# Reshaping an antibody Fv against a PadR-family regulator

The starting design is a 225-residue antibody Fv that finds no well-defined seat on its target, a PadR N-terminal domain-containing transcription regulator from Actinomycetes. All structures and binding outcomes here are computed, not measured.

Target: MRPAILALLVERPMHGYEMIQELDARTNGIWRPSPGSVYPTLQLLEDEGLIEVTAEGGRKSYQLTADGRPEAETAAQNPPWAQFGEDTMSQVQDFRDAAVGIMGALKQVGFSGTPEQRQKALEVLNETKRKLYAILADSE

Starting Fv: VH: QVQLQESGPGLVKPSQTLSLTCSFSGFSLTEPLLRVGWIRQPSGKGLEWLAYIDNKDYKDYNPSLKSRLTISKDTSKNQVSLKITSVTAADTAVYFCARMDYSNIDYWGQGTLVTVSS VL: DIQMTQSTSSLSASVGDRVTITCRASQRIADYLAWYQQKPGKAVKLLIYYASSLQSGVPSRFSGSGSGTDYTLTISSLQQEDFATYFCQQSLGDVLTFGQGTKLEIK

Folding the sequences together gives this model.
Amino acid sequence: MRPAILALLVERPMHGYEMIQELDARTNGIWRPSPGSVYPTLQLLEDEGLIEVTAEGGRKSYQLTADGRPEAETAAQNPPWAQFGEDTMSQVQDFRDAAVGIMGALKQVGFSGTPEQRQKALEVLNETKRKLYAILADSE
Amino acid sequence: QVQLQESGPGLVKPSQTLSLTCSFSGFSLTEPLLRVGWIRQPSGKGLEWLAYIDNKDYKDYNPSLKSRLTISKDTSKNQVSLKITSVTAADTAVYFCARMDYSNIDYWGQGTLVTVSS
Amino acid sequence: DIQMTQSTSSLSASVGDRVTITCRASQRIADYLAWYQQKPGKAVKLLIYYASSLQSGVPSRFSGSGSGTDYTLTISSLQQEDFATYFCQQSLGDVLTFGQGTKLEIK
């Protein structure tokens, strides 16, 4: 989170919610951080004197201080969102779509399923978990 | 001038779906960094945030209620809608539509009472 | 979730009094705190945002102070129209949360 915020602020001053929308847009929805991860990090960076509030009047905008600029420029040379290249983002999106689809099916079985259907779903989940761990455990 | 107005059924029977609509004027939900959403208050109790939707159709839900909530928007009509499924008496409350400008809830509707009763 | 606590649920005061309402967060909230006024039958009104900034159109007798976890709303000279319920609210966390409210009543 810290490198991402600093790298964004090299470009221009931003509001915290604006940073959330920028990371979402730059990663095509793969990485949309929560306010609970962004705002505490902004507080930490401000406490360290690396960023400062630039404006009042209903919106808080942040900018780099002189002390924060060296770390921010280093982060901007390899921004955390740069790893989401077009091919990588397609593969990540396919994986996420499959995971979301599984979660939706589980909710439907849990909400509308019979006891027998729920038991069968549990067996499928346990087998899937075993298979996924087997993939990670493949010998080198 | 910013205004928000809630529209709801007044009375809903248990197990039904509660549908609410917020009509607003003086701004558009095409503006960046704005959110419109719903907050409720049961009689004699505190305020509870339910959901927000932003200009990019990103939806935030209170996790305690997320499985029963659906928020949506119609940007061309300046409307935001909320549905709450499987209602019980615990869902009886005044429902407020509200605008969040960045981090601040700067405008609220007057609220609409919804009663869940057999 | 960040819990917001208003230790006083009801407060009695007279016109002209200086009134202080307090709010405590369960963790630091970096001044992402707002104060609201609620009157029966009326829209909730934003008074203070970012802990100490006065919303446009709100009388200057209202002020906010505090930092970290401890925040205060002050009404410097209470007026008849100020009898209402007051809520604090944080916007730092993923879940927006409100204090339980402090009802300000005529003594």
């Amino acid at each position: 989170m810290r490198p991402a915020i600093l790298a964004l602020l090299v470009e221009r001053p931003m509001h915290g919610y604006e940073m959330i929308q920028e990371l979402d847009a730059r990663t095509n929805g793969i990485w949309r951080p929560s306010p609970g991860s962004v705002y505490p990090t902004l507080q930490l960076l401000e406490d360290e004197g690396l960023i400062e509030v630039t404006a009042e009047g209903g919106r808080k905008s942040y900018q780099l201080t002189a002390d924060g600029r060296p770390e921010a420029e280093t982060a901007a040379q390899n921004p955390p969102w740069a790893q989401f290249g077009e091919d990588t983002m397609s593969q990540v999106q396919d994986f996420r779509d499959a995971a979301v689809g599984i979660m939706g099916a589980l909710k439907q079985v849990g909400f509308s399923g019979t006891p027998e259907q729920r038991q069968k779903a549990l067996e499928v989940l346990n087998e899937t978990k075993r298979k996924l761990y087997a993939i990670l455990a493949d010998s080198e | 001038q910013v205004q928000l107005q809630e529209s709801g059924p007044g009375l809903v029977k248990p197990s039904q779906t509660l549908s609410l609509t917020c009509s607003f004027s003086g701004f558009s939900l095409t503006e960046p960094l704005l959110r419109v959403g719903w907050i409720r208050q049961p009689s004699g109790k505190g305020l509870e945030w339910l959901a927000y939707i932003d200009n990019k159709d990103y939806k935030d839900y209170n996790p305690s209620l997320k499985s029963r909530l659906t928020i949506s928007k119609d940007t061309s009509k300046n409307q935001v809608s909320l549905k709450i499924t499987s209602v019980t008496a615990a869902d009886t409350a005044v429902y407020f539509c509200a605008r969040m400008d960045y981090s601040n809830i700067d405008y609220w509707g007057q609220g609409t009472l919804v009663t869940v009763s057999s | 979730d960040i819990q917001m606590t208003q230790s006083t649920s009801s407060l009695s005061a007279s016109v002209g009094d200086r009134v202080t309402i307090t709010c405590r967060a369960s963790q630091r909230i970096a001044d992402y705190l707002a104060w609201y006024q609620q009157k029966p039958g009326k829209a909730v009104k934003l008074l203070i945002y970012y802990a100490s900034s006065l919303q446009s159109g709100v009388p200057s007798r209202f002020s906010g102070s505090g930092s970290g976890t401890d925040y205060t709303l002050t009404i410097s000279s209470l007026q008849q129209e100020d009898f209402a319920t007051y809520f604090c609210q944080q916007s730092l966390g993923d879940v927006l949360t409100f204090g339980q409210g402090t009802k300000l009543e005529i003594k």

Binder residues are marked HC (heavy chain) or LC (light chain), and unmarked residues belong to the target. Numbering runs sequentially along each chain and follows no antibody scheme.

## HC Tyr102His/LC Ala30Gly/LC Asp31Gln

Here's the deal with HC Tyr102His/LC Ala30Gly/LC Asp31Gln: it is predicted to bind far better than the start, and becomes the current lead.

The Fv now has a definite position. In CDR-H3, HC His102 rests against target His15 and Arg59. In CDR-L1, LC Gln31 hydrogen-bonds to Glu46, which the old aspartate might have repelled, while LC Gly30 just grazes Gln43. The swaps arrive together, so none can claim the gain alone.

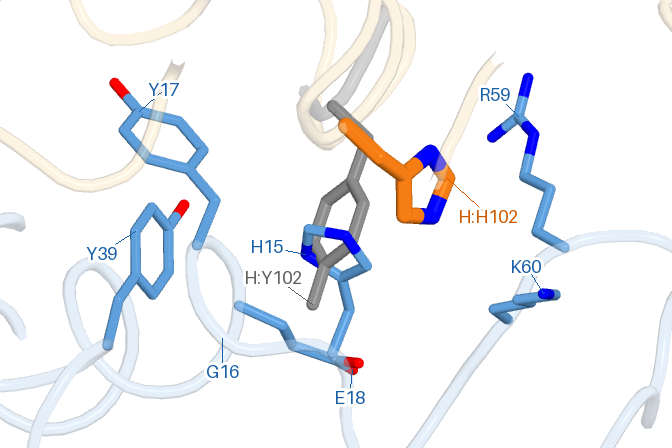
HC Tyr102His near target His15 and Arg59, with the old side chain gray, the new one orange and target residues blue. Each close-up shows one of several predicted models, with close polar atoms joined by dashes; the text follows the consensus of the predictions, so the two can differ.

## HC Leu34Ile/HC Asp54Leu/LC Leu92Ile

Consider HC Leu34Ile/HC Asp54Leu/LC Leu92Ile. Relative to the current lead, predicted affinity is sharply lowered.

The candidate cannot be placed reliably. In the lead, HC Asp54 of CDR-H2 hydrogen-bonds to Tyr17 and Gln21 and forms a salt bridge with Arg32. Leucine can do neither, making it the likeliest culprit. Still, LC Leu92 lies against Tyr39 and Pro40, and HC Leu34, though without steady target contact, could shape CDR-H1.

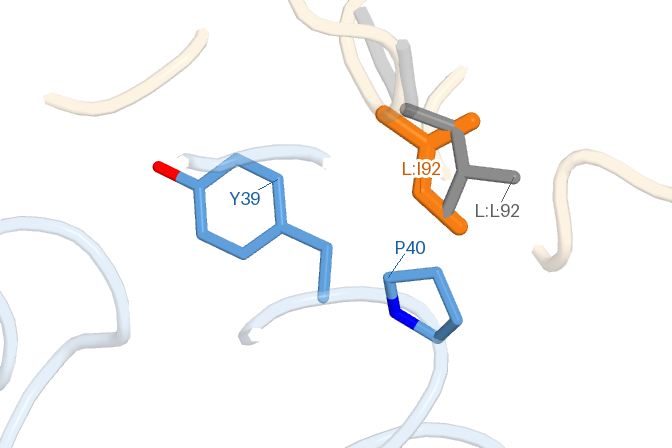
LC Leu92Ile by target Tyr39 and Pro40, overlaid on the lead's pose.

## HC Asp54Asn/LC Tyr32Ala/LC Leu92Phe

With HC Asp54Asn/LC Tyr32Ala/LC Leu92Phe in place, predicted binding falls steeply.

Again no dependable pose emerges. Asparagine keeps the shape of HC Asp54 but lacks the charge that pairs with Arg32. Alanine strips LC Tyr32 of the ring that meets Tyr39 and of its capacity to hydrogen-bond with Tyr62. Either loss could matter, and the phenylalanine's effect in CDR-L3 cannot be separated from them.

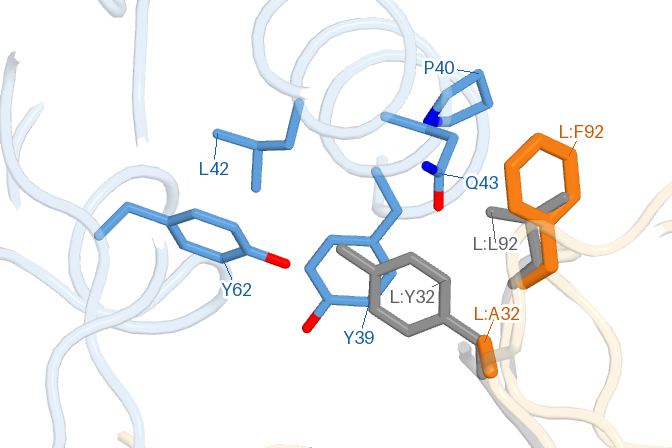
LC Leu92Phe and LC Tyr32Ala near target Tyr39, Pro40 and Tyr62, overlaid on the lead's pose.

## HC Ser103Asp

Introducing HC Ser103Asp increases predicted affinity, and this candidate becomes the current lead.

The CDR-H3 serine hydrogen-bonds to His15, whereas aspartate bonds to Tyr39 and nestles against it. A short carboxylate plausibly makes a good acceptor for that tyrosine's hydroxyl. Elsewhere, HC Leu33 settles onto His15 and LC Tyr50 engages Gly58, so some of the benefit may be indirect.

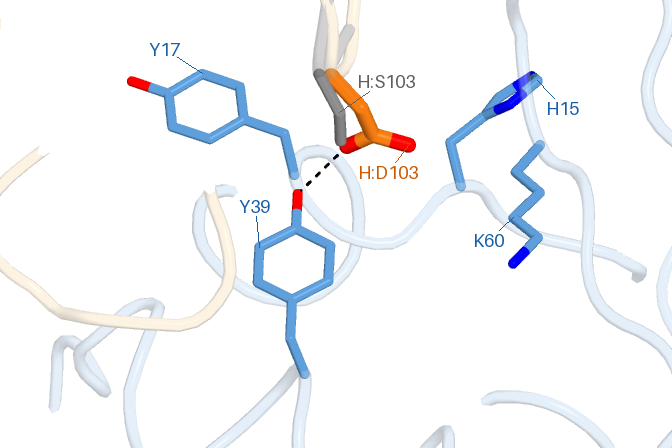
HC Ser103Asp among target His15, Tyr17, Tyr39 and Lys60.

## HC Asp103Trp

The story with HC Asp103Trp is that it is predicted to bind far worse.

Tryptophan still touches Tyr39 but gives up the hydrogen bond. The light chain finds new contacts at Gln43, Glu46 and Val53, while the bonds from HC Asn104 to the Gly58 backbone and LC Gln31 to Lys60 disappear. The bulky ring seems to nudge the interface out of register.

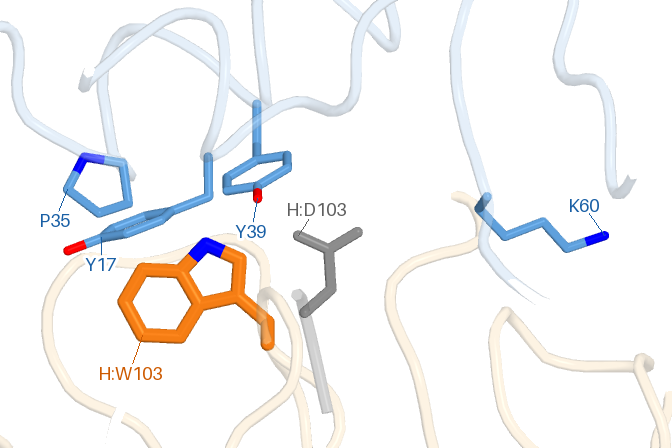
HC Asp103Trp with target Tyr17, Pro35, Tyr39 and Lys60.

## LC Tyr50Asn/LC Ser91Gly/LC Leu92Phe

Take LC Tyr50Asn/LC Ser91Gly/LC Leu92Phe. Computed affinity is about the same, so the lead stands.

In CDR-L2, LC Asn50 keeps the tyrosine's bond to the Gly58 backbone but loses its packing there and its bond to the Lys60 backbone. LC Phe92 covers Tyr39 and Pro40 and also reaches Gln43, while LC position 91 only brushes Tyr39 either way. A gain and a loss may be cancelling.

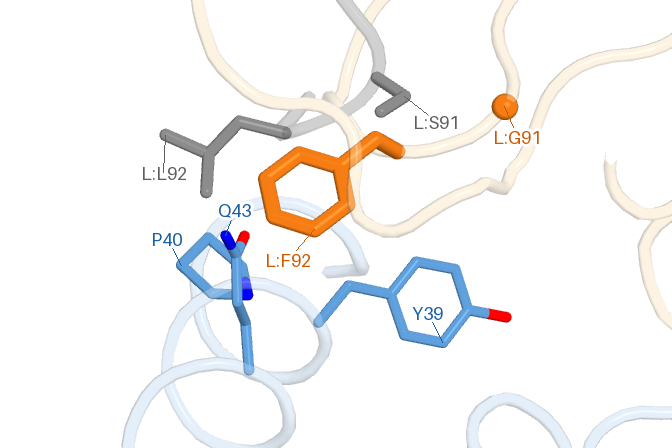
LC Leu92Phe and LC Ser91Gly beside target Tyr39, Pro40 and Gln43.

## HC Asp103Phe/LC Tyr32Leu/LC Tyr50Trp

With HC Asp103Phe/LC Tyr32Leu/LC Tyr50Trp, modelled binding drops a long way.

The Fv no longer docks convincingly. Each replaced residue hydrogen-bonds to the target in the lead: HC Asp103 to Tyr39, LC Tyr32 to Tyr62, and LC Tyr50 to the backbone of Gly58 and Lys60. Greasier side chains presumably cannot stand in for that network, though the blame cannot be apportioned.

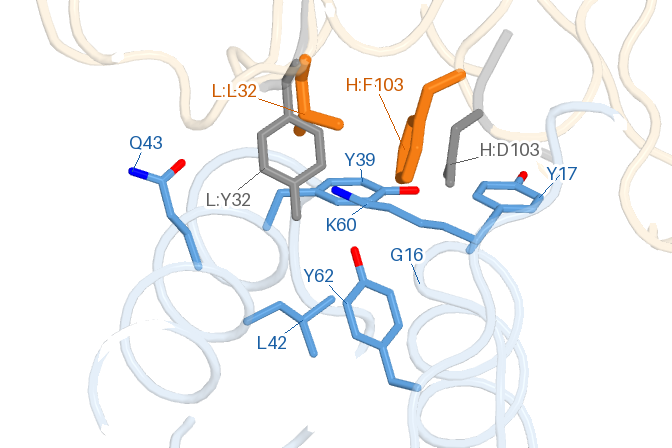
HC Asp103Phe and LC Tyr32Leu near target Tyr39, Lys60 and Tyr62, overlaid on the lead's pose.

## LC Leu92Phe

Introducing LC Leu92Phe alone raises predicted affinity, and the swap is carried into the current lead.

Phenylalanine meets the same Tyr39 and Pro40 as leucine, but a flat aromatic face probably fits those rings better. Around it, HC Asp103 adds a bond to His15, and Lys60 trades LC Gln31 for the LC Gly30 backbone and LC Tyr32. HC Lys56 and HC Asn104 release Gln21 and Gly58, respectively. In hindsight, companion swaps probably masked this benefit earlier.

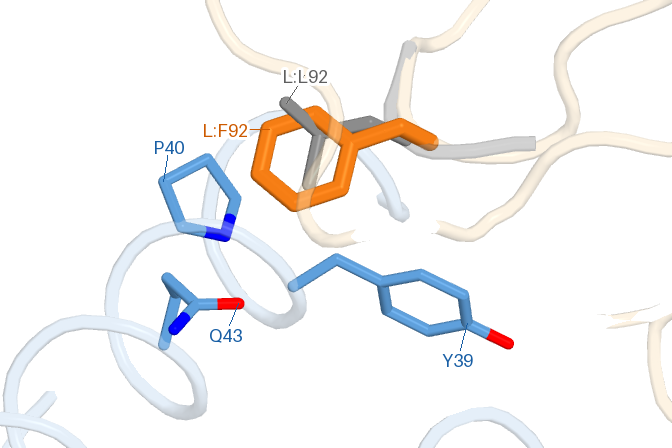
LC Leu92Phe with target Tyr39, Pro40 and Gln43.

## HC Asp103Tyr

As for HC Asp103Tyr, it is expected to bind far worse than the new lead.

Tyrosine stays against Tyr39 and reaches the backbone of Gly16 and Lys60, but forfeits the aspartate's bonds to His15 and Tyr39. HC Leu33 also leaves His15, and LC Tyr50 lifts off Gly58. New hydrogen bonds apparently do not repay the disruption.

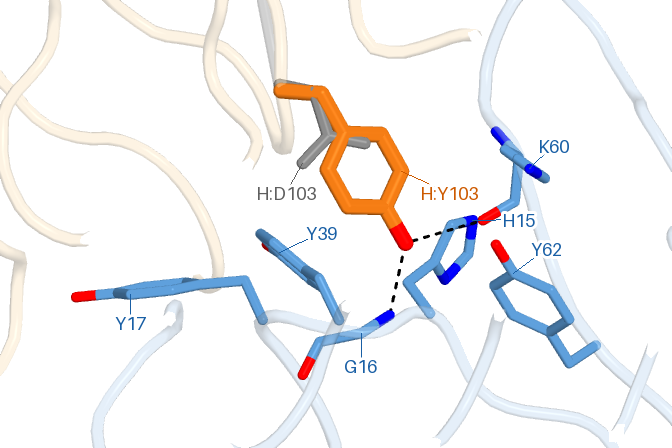
HC Asp103Tyr among target His15, Gly16, Tyr39 and Lys60.

## LC Tyr32Trp

Consider LC Tyr32Trp. Against the current lead, predicted affinity is lowered.

Tryptophan keeps Tyr39 and picks up Gln43, but loses the tyrosine's contact with Lys60 and its bond to Tyr62. The LC Gly30 backbone lets go of Lys60 too. Being aromatic seems insufficient here, with the size and hydroxyl of tyrosine likely to count as well.

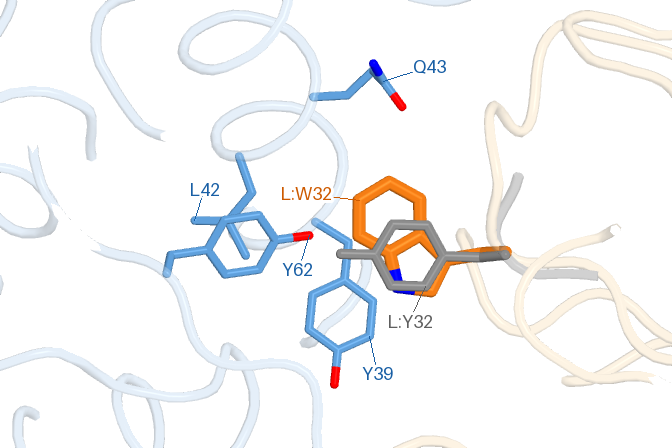
LC Tyr32Trp near target Tyr39, Gln43 and Tyr62, with the lead overlaid on the candidate's pose.

## HC Asp103Gly

With HC Asp103Gly in place, computed binding falls sharply.

Glycine merely skims His15, leaving no side chain to bond with it or Tyr39. New links, including a salt bridge from LC Arg28 to Asp47, do not compensate. Since removing the side chain hurts just as enlarging it does, crowding alone is an unlikely explanation, and the aspartate's polar contacts look valuable in themselves.

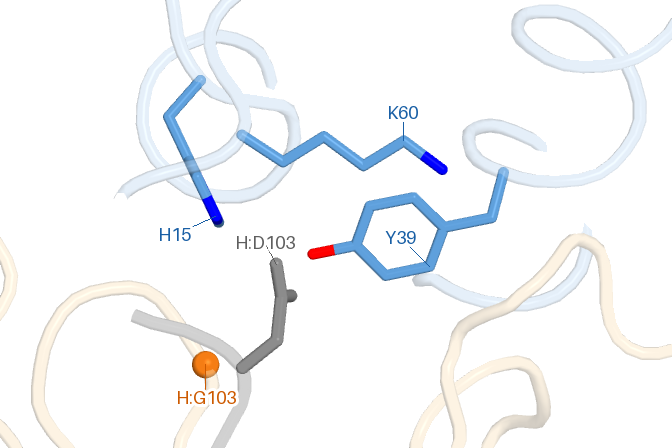
HC Asp103Gly with target His15, Tyr39 and Lys60.

## HC Tyr58Phe

Introducing HC Tyr58Phe leaves predicted affinity essentially unchanged, and the lead keeps its tyrosine.

Either ring at this CDR-H2 position lies against Arg32, and the only other change is that HC Lys56 returns to Gln21. The ring appears to do the work, with the hydroxyl dispensable.

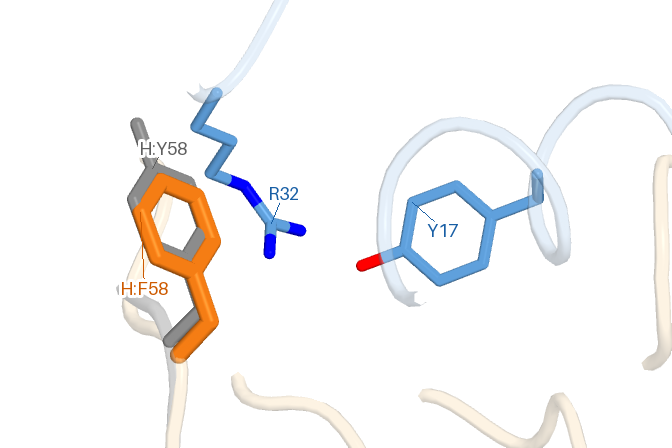
HC Tyr58Phe beside target Tyr17 and Arg32.

## HC Asp54Trp

Here's how HC Asp54Trp fares: it is predicted to bind far worse.

This time a swap at HC Asp54 is enough by itself to leave the pose undefined. Tryptophan cannot pair with Arg32 as a carboxylate does, and is probably too large for the spot where aspartate bonds to Tyr17 and Gln21.

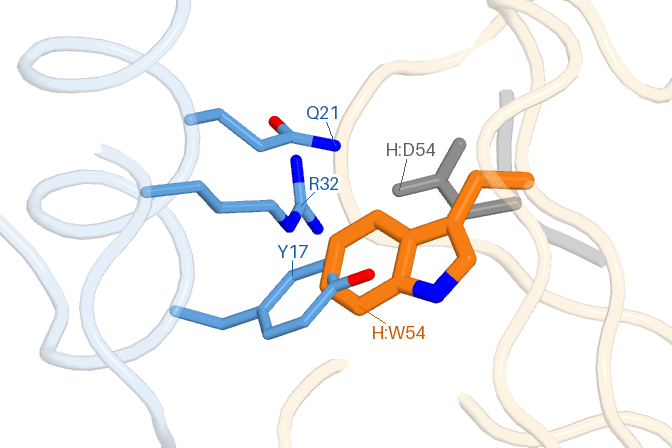
HC Asp54Trp near target Tyr17, Gln21 and Arg32, overlaid on the lead's pose.

## LC Asp94Met

Now take LC Asp94Met. Modelled affinity is greatly lowered.

In CDR-L3, the aspartate hydrogen-bonds to Ser34 and the Gly36 backbone, at the start of a target helix. Exposed backbone amides make such places natural homes for a carboxylate. Methionine makes only glancing contact with Gly36, and the lost bonds probably outweigh the salt bridge gained between LC Arg28 and Asp47.

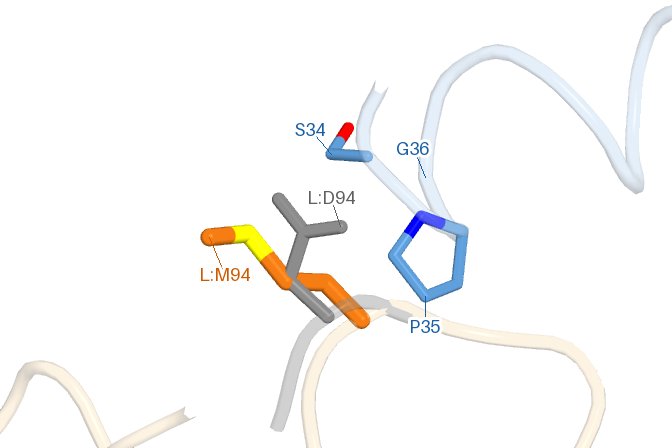
LC Asp94Met by target Ser34, Pro35 and Gly36.

## HC His102Asp

With HC His102Asp in place, predicted binding stays roughly level, and the lead is retained.

Aspartate remains against His15 but exchanges the histidine's hold on Arg59 for a bond to the Tyr17 backbone. HC Leu33 and HC Asp101 close in on Arg59. Next door, HC Asp103 loses its His15 and Tyr39 bonds but forms a salt bridge with Lys60. The loop seems to have an alternative, comparably good polar arrangement.

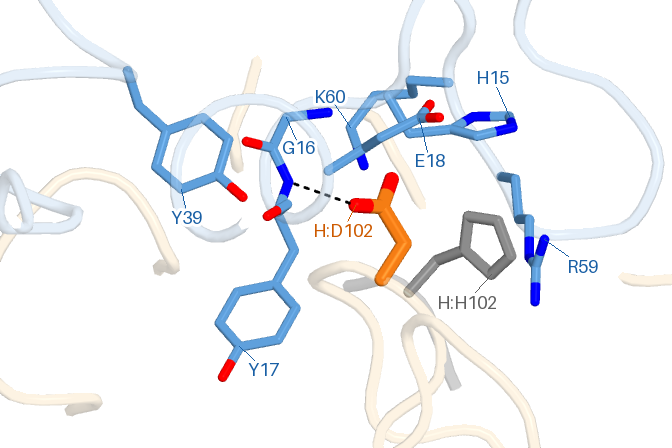
HC His102Asp among target His15, Tyr17, Arg59 and Lys60.

## LC Tyr32Glu

The verdict on LC Tyr32Glu is that it is predicted to bind worse.

Glutamate still touches Tyr39 and forms a salt bridge with Lys60, but the Tyr62 bond goes, as does packing by HC Leu33 on His15 and LC Tyr50 on Gly58. A charge pair with a flexible lysine may be poor payment. The tryptophan variant also loses Tyr62, which suggests that bond matters.

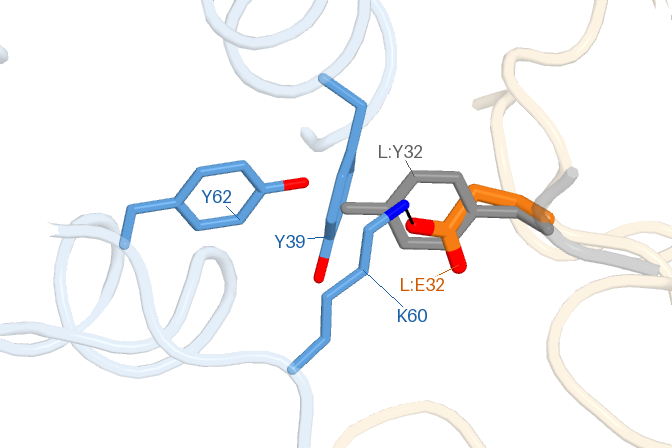
LC Tyr32Glu with target Tyr39, Lys60 and Tyr62.

## HC Asp54Phe

Introducing HC Asp54Phe decreases predicted affinity drastically.

No trustworthy pose remains to inspect, but phenylalanine offers neither a charge for Arg32 nor the aspartate's hydrogen bonds to Tyr17 and Gln21. As with tryptophan, the likely trouble is a large hydrophobic ring in a site suited to a small anion.

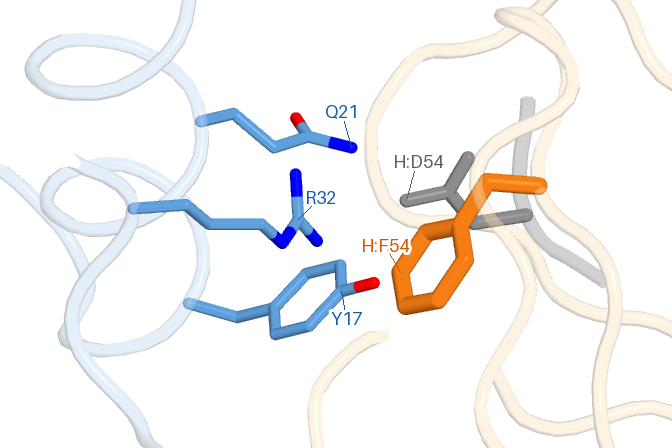
HC Asp54Phe near target Tyr17, Gln21 and Arg32, overlaid on the lead's pose.

## The resulting design

The best design overall is the candidate made by the lone LC Leu92Phe swap. It carries HC Tyr102His/HC Ser103Asp/LC Ala30Gly/LC Asp31Gln/LC Leu92Phe, has a confidently modelled interface and is predicted to bind far better than the start.

Final Fv: VH: QVQLQESGPGLVKPSQTLSLTCSFSGFSLTEPLLRVGWIRQPSGKGLEWLAYIDNKDYKDYNPSLKSRLTISKDTSKNQVSLKITSVTAADTAVYFCARMDHDNIDYWGQGTLVTVSS VL: DIQMTQSTSSLSASVGDRVTITCRASQRIGQYLAWYQQKPGKAVKLLIYYASSLQSGVPSRFSGSGSGTDYTLTISSLQQEDFATYFCQQSFGDVLTFGQGTKLEIK

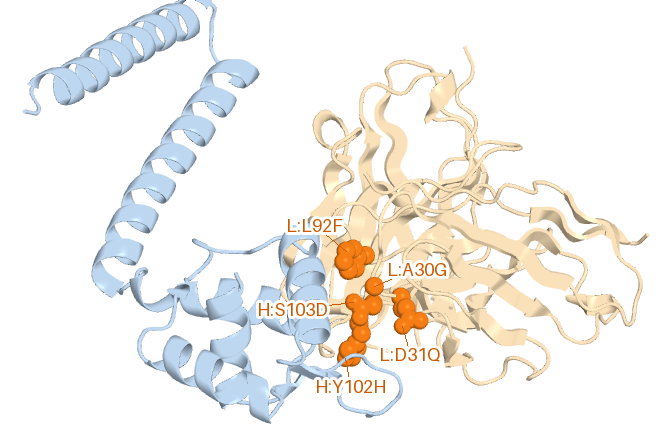
The whole final complex, with the target pale blue, the binder pale orange and side chains that differ from the start as orange spheres.

## What this target wants

The predictions favor short acidic side chains as anchors. HC Asp54 serves Tyr17, Gln21 and Arg32, HC Asp103 bridges His15 and Tyr39, and LC Asp94 meets Ser34 and the Gly36 backbone. Every candidate that replaces one of these aspartates is predicted to bind far worse.

Around them, the predictions favor aromatic rings: phenylalanine at LC 92 over Tyr39 and Pro40, and tyrosine at LC 32 against Tyr39 and Lys60, bonded to Tyr62. LC Tyr50 lines the loop from Gly58 to Lys60, though no candidate tests it alone. There is latitude at HC 58, where tyrosine or phenylalanine can meet Arg32, and at HC 102, where histidine and aspartate fare alike.

The things to avoid are hydrophobic replacements for the anchoring aspartates, glycine at HC 103, and tryptophan or glutamate at LC 32. Several of these create new contacts, yet the predictions consistently prefer the compact polar network they disturb.